Side-chain choices for a nanobody against bacteriohemerythrin

A lone tyrosine, set on a helix beside a valine and a leucine, was the landmark of this site on bacteriohemerythrin from Bacillota. The site also took in the target's N-terminal segment, a loop carrying two aspartates, and a second helical stretch rich in charged residues.

Target sequence: MLFKWKDEFNTGIDEIDLQHRKLFELGSEIYVLATLKDGLDHYDEIIKILDELKNYAVYHFDFEEKYMSSKNFSYLDEHKKLHSAFIDKISSIESKDVDDKQKTVLLQLLDFTANWIGNHILKEDFKYKDL

Starting nanobody: EVQLVESGGGVVQPGGSLRLSCAASGFTSNIFARYWYRQAAGIERELIASIMLSGFTKYVDSVKGRFTISRDNSENTMYLQMNSLRAEDTGLYYCAAVVLIGLLEHEQYWGQGTLVTVSS

Modelled complex:
């Protein structure tokens, strides 16, 4: 389960596609940091990038919602609920839960995040791409 | 072809300074992590400093406060500023780079090394 970009994720809306790629890049960076075997403790950087991922997701969702609003997308409110639920889920993991002893929790969060983003793009974001 | 080329090694007196460079060429992806290693005679190569794509740096205790790793994003070059050099810093200094190549995969590349001699 990986933060690998797939061509099928492209909506055709350049800025949306760039933002989706950025989400995948941030997730991939955390994953590699968590699995590197360089003998270093990367906890501080992992926490920083998790925060960046959360903030970027909020930014990206705000951008998407404005796009959908500008197109009078009829399922905007439902889409906003999906965005809020995701933010709540990734924010529920406290920094204390992401220490070295709880690497399993971090990897589970990354797996959830990768799957959610990919499915959300294909199932929900594609509903607005042709408006 | 991917290459890492170190430069800036030489002979310096104790207490002196050197600045090492590691020029990267042929990389098609962003370099995720960059490292300086050193190898003294009779000792295994040791990691001494790292800088991540995010900008986070780490140092081993023996160089902390004396060495500074940095990078120039526009020139794809990494540096190691070495101050207050000691005889124990003598060795062959290598740069290394990690790039992400896909699913769960990364590759590490090495330079050829540049010799630093701190003579009393």
């Amino acid at each position: 389960m990986l933060f690998k970009w797939k061509d099928e994720f492209n909506t055709g809306i350049d800025e949306i596609d760039l933002q989706h790629r950025k989400l995948f890049e941030l997730g991939s960076e955390i994953y590699v940091l968590a699995t590197l075997k360089d003998g270093l403790d990367h906890y501080d950087e992992i926490i920083k990038i998790l925060d960046e991922l959360k903030n970027y997701a909020v930014y990206h969702f705000d951008f998407e919602e404005k796009y959908m609003s500008s197109k009078n997308f009829s399922y905007l409110d439902e889409h906003k609920k999906l965005h809020s639920a995701f933010i709540d889920k990734i924010s529920s993991i406290e920094s204390k839960d992401v220490d070295d002893k709880q690497k399993t929790v971090l990897l589970q969060l990354l797996d959830f995040t990768a799957n959610w983003i990919g499915n959300h793009i294909l199932k929900e974001d594609f509903k607005y791409k042709d408006l | 072809e991917v290459q890492l080329v170190e430069s800036g090694g030489g002979v310096v007196q104790p207490g002196g300074s050197l600045r090492l460079s590691c020029a990267a060429s042929g990389f098609t992806s962003n370099i995720f992590a960059r490292y300086w290693y050193r190898q003294a005679a009779g000792i295994e190569r040791e990691l001494i400093a790292s800088i991540m794509l995010s900008g986070f740096t780490k140092y081993v205790d023996s160089v902390k406060g004396r060495f500074t790793i940095s990078r120039d994003n526009s020139e794809n070059t990494m540096y190691l500023q070495m101050n207050s050099l000691r005889a124990e810093d003598t060795g062959l200094y290598y740069c290394a780079a990690v790039v992400l190549i896909g699913l769960l995969e990364h590759e590490q590349y090495w330079g050829q090394g540049t010799l630093v001699t701190v003579s009393s």

Every structure and binding outcome here was computed, not measured. Numbering runs sequentially along each chain and follows no antibody scheme. Each step was made on the best design so far, called the template, and compared with it.

At the start, the nanobody's CDR3 lay against target L2, K4, Y31, V32 and L36. In CDR1, F32 rested on target E29, V32 and L33, while Y35 hydrogen-bonded to target D38. CDR2 faced target D41, H42, D44, E45 and K48, and framework residue L47 touched target L40.

Step 1 was L104I in CDR3, and predicted binding became much stronger. The leucine had touched target L2 and Y31; the isoleucine kept both and also reached F3, S28 and V32. Elsewhere, binder F32 and V98 met target L36, and binder L103 met target S28. Isoleucine branches at the beta carbon, closer to the backbone than leucine does, which may have suited this largely hydrophobic patch. This variant became the template.

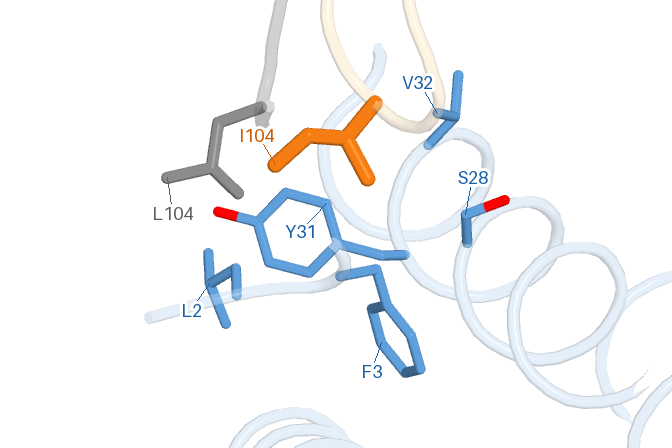
L104I near target L2, F3, S28, Y31 and V32, with the old binder laid onto the new pose, the old side chain gray, the new one orange and target residues blue. Here and below, any dashes link polar atoms that lie close in one sampled model; some don't hold up in repeat predictions, and the text doesn't count them.

Step 2, F56N in CDR2, was expected to reduce affinity. The phenylalanine had lain against target D44, E45 and K48, whereas asparagine only grazed E45. Binder M52 and S54 also lost their packing against target E45. Charged side chains have hydrocarbon stems that a ring can cover, and a small amide probably could not do that job. The template kept F56.

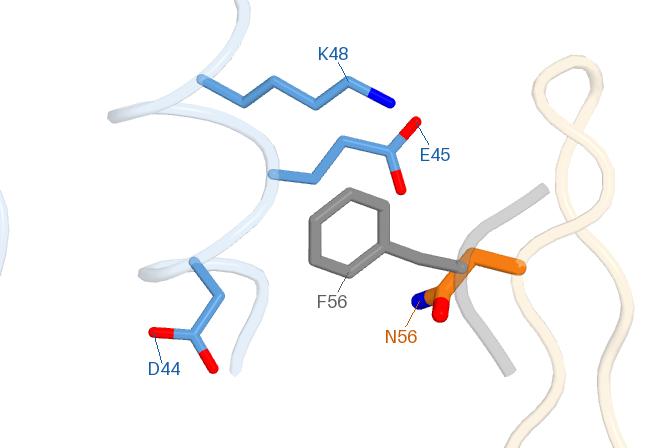
F56N beside target D44, E45 and K48.

With I104W in step 3, predicted binding was far weaker. Tryptophan touched target M1, L2 and Y31 and hydrogen-bonded to the L2 backbone, but gave up isoleucine's contacts with F3, S28 and V32. Binder F32 also parted from target L36. The indole was probably too bulky to settle against the helix, and I104 stayed.

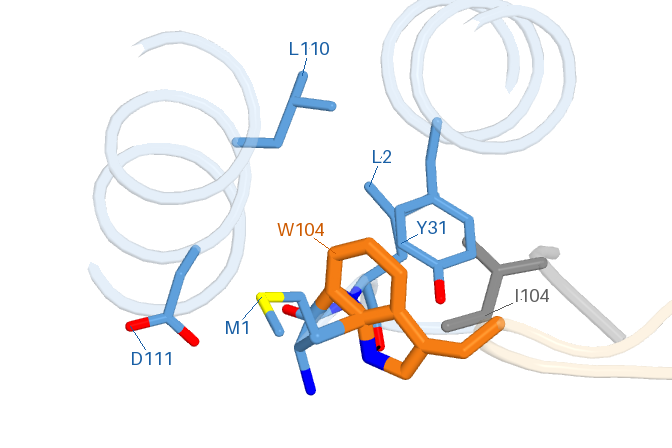
I104W with target M1, L2, Y31, L110 and D111, the old binder laid onto the new pose.

Step 4 put K58F into CDR2 and left predicted binding about the same. In the template, the lysine touched target L40 and hydrogen-bonded to the backbone of target D41. Phenylalanine kept only the L40 contact. Either that hydrogen bond was worth little or the ring made up for it. The mutation was not carried forward.

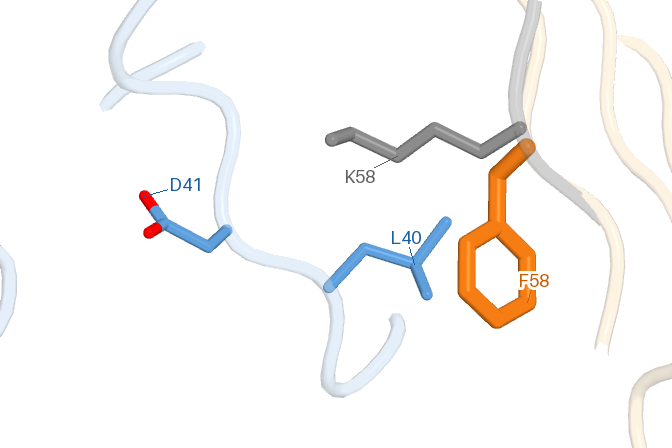
K58F next to target L40 and D41.

Step 5 combined Y35N in CDR1 with S54E in CDR2, a pair expected to reduce affinity sharply. Binder Y35 had hydrogen-bonded to target D38, and binder S54 to target E45. The variant could not be placed reliably on the target, so its contacts were unknown. Asparagine may have been too short to reach D38, and glutamate may have been repelled by the acidic surface around E45, but neither mutation was tested alone. Both were dropped.

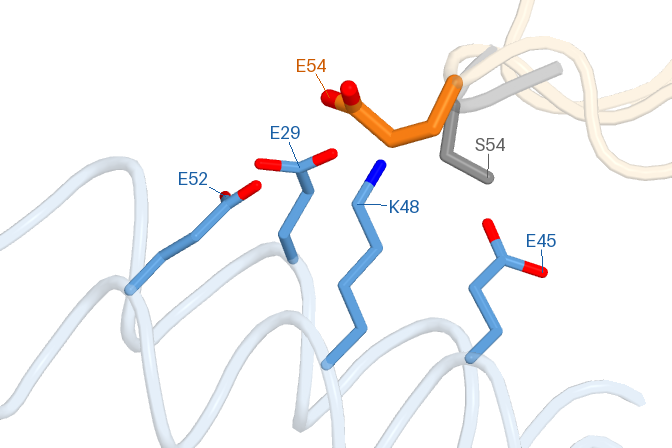
S54E near target E29, E45, K48 and E52, the variant laid onto the earlier design's pose.

I104V, in step 6, made no appreciable difference to predicted binding. Like isoleucine, valine touched target F3, S28, Y31 and V32, though it exchanged L2 for M1. Both residues are beta-branched, which suggested that shape near the backbone mattered more here than isoleucine's extra carbon. The template retained I104.

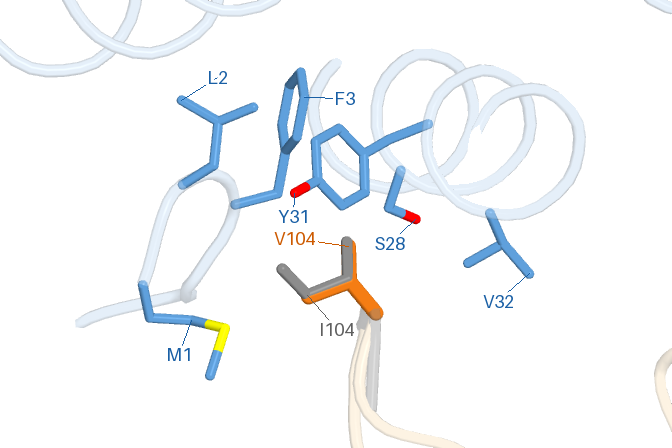
I104V among target M1, L2, F3, S28, Y31 and V32.

Step 7 was F56Q, and predicted binding was weaker. Glutamine merely brushed target E45, where the ring had covered D44, E45 and K48, and binder K58 slipped off target L40. A longer amide apparently replaced the ring's broad nonpolar face no better than a short one. F56 remained.

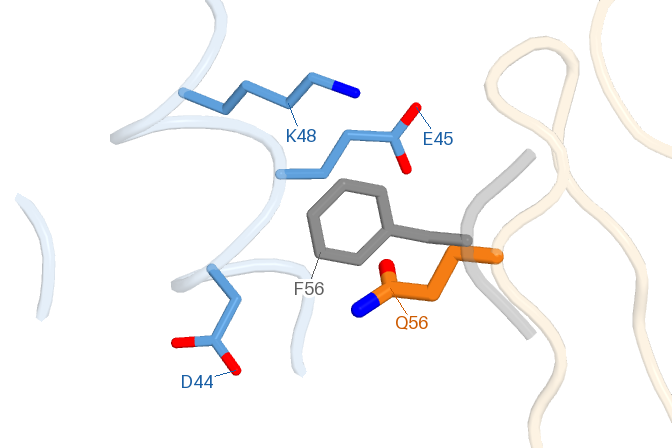
F56Q facing target D44, E45 and K48.

Step 8 paired L53R in CDR2 with L103Y in CDR3, and together they were expected to enhance affinity. Binder position 53 only skimmed target E29, both before and after. Binder L103 had touched target F3, K4, F24, E25 and S28, with a hydrogen bond from its backbone to S28; tyrosine kept just F3 and K4. Meanwhile, binder H106 gained contact with target V32 and a hydrogen bond to T35, and binder I104 lost target F3 and V32.

These mixed changes did not clearly explain the result. Arginine's charge may have helped near an acidic surface, or CDR3 may have settled differently, but neither mutation could be credited alone. Both entered the template.

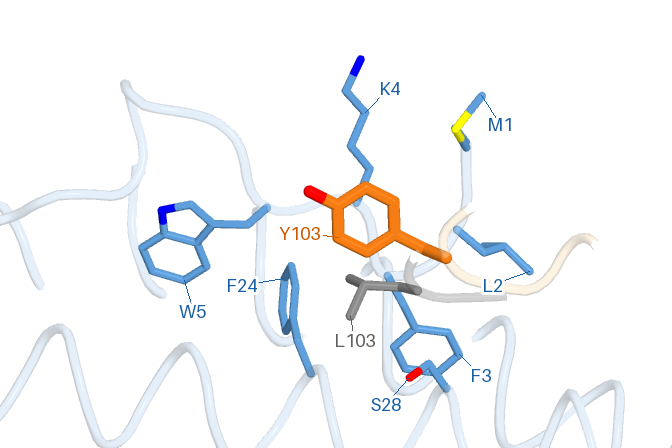
L103Y with target M1, L2, F3, K4, W5, F24 and S28.

F56V followed in step 9 and weakened predicted binding. Valine touched target D44, E45 and K48 just as phenylalanine had, so the contacts alone gave no explanation. A smaller side chain plausibly covered less of each partner. The template was unchanged.

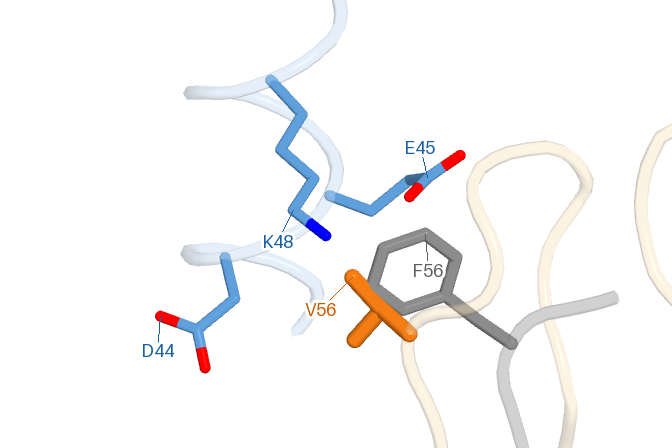
F56V alongside target D44, E45 and K48.

Step 10, L100F in CDR3, was expected to reduce affinity greatly. Both side chains rested on target V32. Binder H106 lost its hydrogen bond to target T35, while binder R53 gained a salt bridge to target E29. That exchange hardly accounted for so large an effect, although the rigid ring may have crowded the loop. L100 was kept.

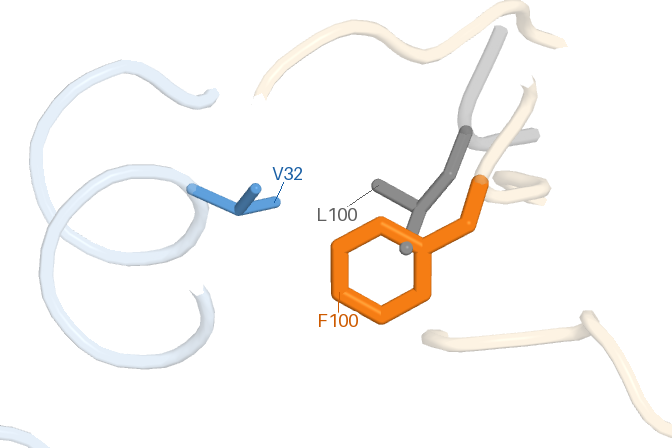
L100F beside target V32.

In step 11, I104L restored the starting residue, and predicted binding came out weaker. On this template, both isomers touched target L2, S28 and Y31. Binder H106 lost its contacts with target V32 and T35, although binder Y103 gained target L2 and a hydrogen bond to the F3 backbone. Together with steps 1 and 6, this suggested that beta branching helped position the surrounding loop. Isoleucine stayed.

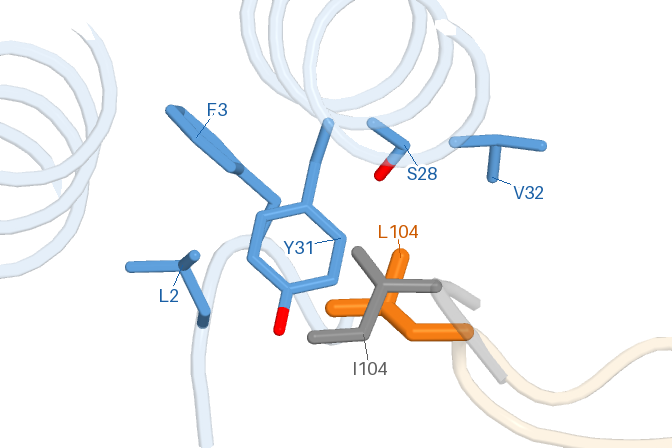
I104L near target L2, F3, S28, Y31 and V32.

Step 12 introduced F56L, which was expected to reduce affinity. Leucine preserved the contacts with target D44, E45 and K48. Farther away, binder F32 lost target L36, and the backbone of binder Y103 gained a hydrogen bond to target S28. As with valine, hydrophobicity alone seemed insufficient, perhaps because a flat ring fitted this surface better. The template kept its phenylalanine.

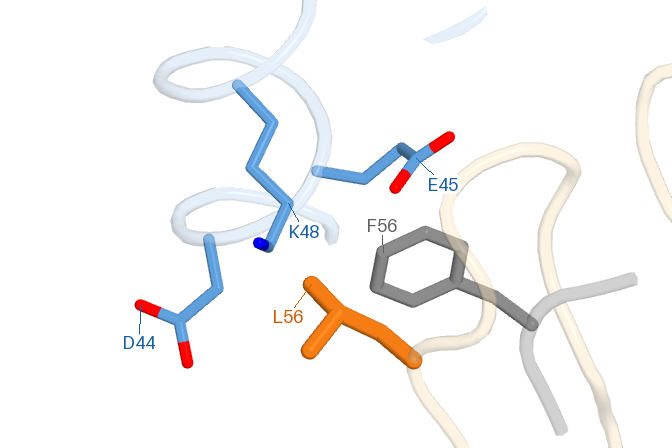
F56L against target D44, E45 and K48.

S50E in CDR2 was step 13, and it gave weaker predicted binding. Serine had scarcely reached target L40. Glutamate made fuller contact with it but brought a carboxylate close to target D38, and repulsion between the two acids probably outweighed the added packing. S50 was retained.

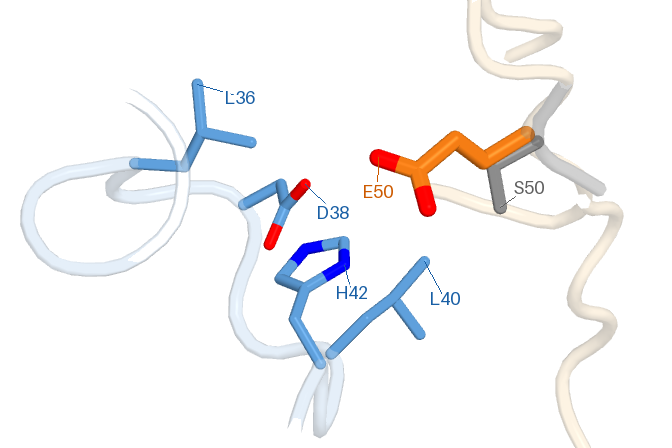
S50E with target L36, D38, L40 and H42.

After Y103Q in step 14, predicted binding was essentially unchanged. Tyrosine had touched target F3 and K4; glutamine touched K4 and W5 and hydrogen-bonded to the W5 backbone. The target's N-terminal segment seemed to accept either ring packing or a polar contact. Y103 stayed in the template.

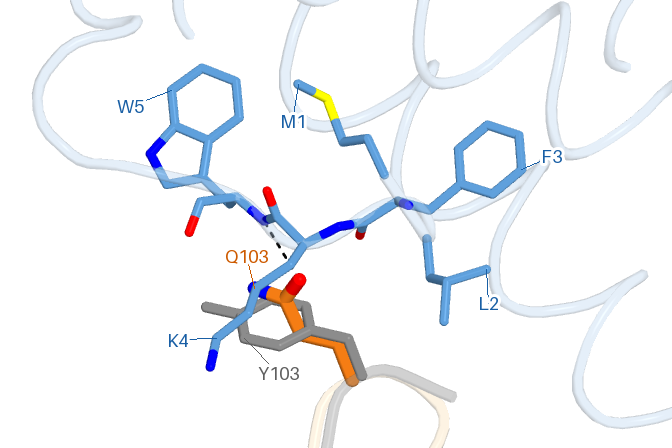
Y103Q along target M1, L2, F3, K4 and W5.

Step 15, S54R in CDR2, was expected to enhance affinity. Serine had offered only a hydrogen bond to target E45. Arginine lay against target E29, E45 and I49 and formed salt bridges with E29 and E52. Its long stem and positive tip probably suited this acidic cluster, a reading consistent with step 5, where the double mutant carried the opposite charge here. The mutation was kept.

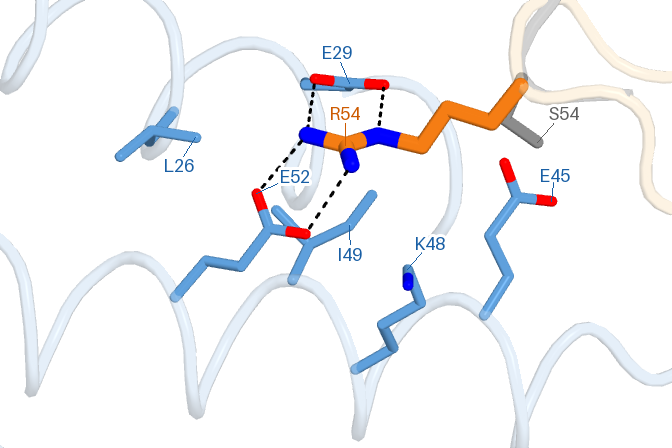
S54R among target L26, E29, E45, K48, I49 and E52.

The best design of the series carried L53R, S54R, L103Y and I104 in place of the starting L104. Its interface was modelled with confidence, and its predicted binding was much stronger than that of the starting nanobody.

Final nanobody: EVQLVESGGGVVQPGGSLRLSCAASGFTSNIFARYWYRQAAGIERELIASIMRRGFTKYVDSVKGRFTISRDNSENTMYLQMNSLRAEDTGLYYCAAVVLIGYIEHEQYWGQGTLVTVSS

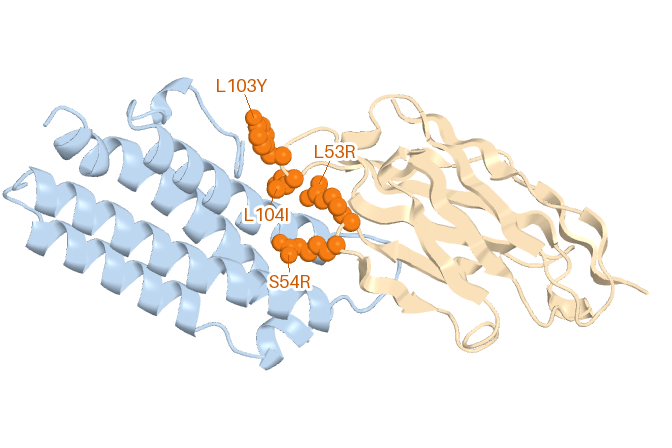
The whole final complex, with the target pale blue, the binder pale orange and the side chains that differ from the start as orange spheres.

In CDR3, the predictions favored a compact, beta-branched residue at binder position 104, against target Y31 and its neighbours. Isoleucine and valine were comparable, leucine was poorer and tryptophan much poorer. At binder position 100, on target V32, they strongly preferred leucine to phenylalanine, while position 103 accepted tyrosine or glutamine.

In CDR2, they favored phenylalanine at 56, lying across target D44, E45 and K48, and arginine at 54, bridging target E29 and E52. Binder position 58 tolerated lysine or phenylalanine, and R53 was supported only as part of a pair. Binder F32, Y35, L47, M52 and H106 contacted the target in both the starting and final models, though none was varied alone.

Overall, the predictions favored snug aliphatic side chains around target Y31 and V32, an aromatic face over the charged helix, and positive charge toward its glutamates. They argued against bulky rings at binder positions 100 and 104, smaller or polar replacements at 56, and acidic residues at 50 and possibly 54.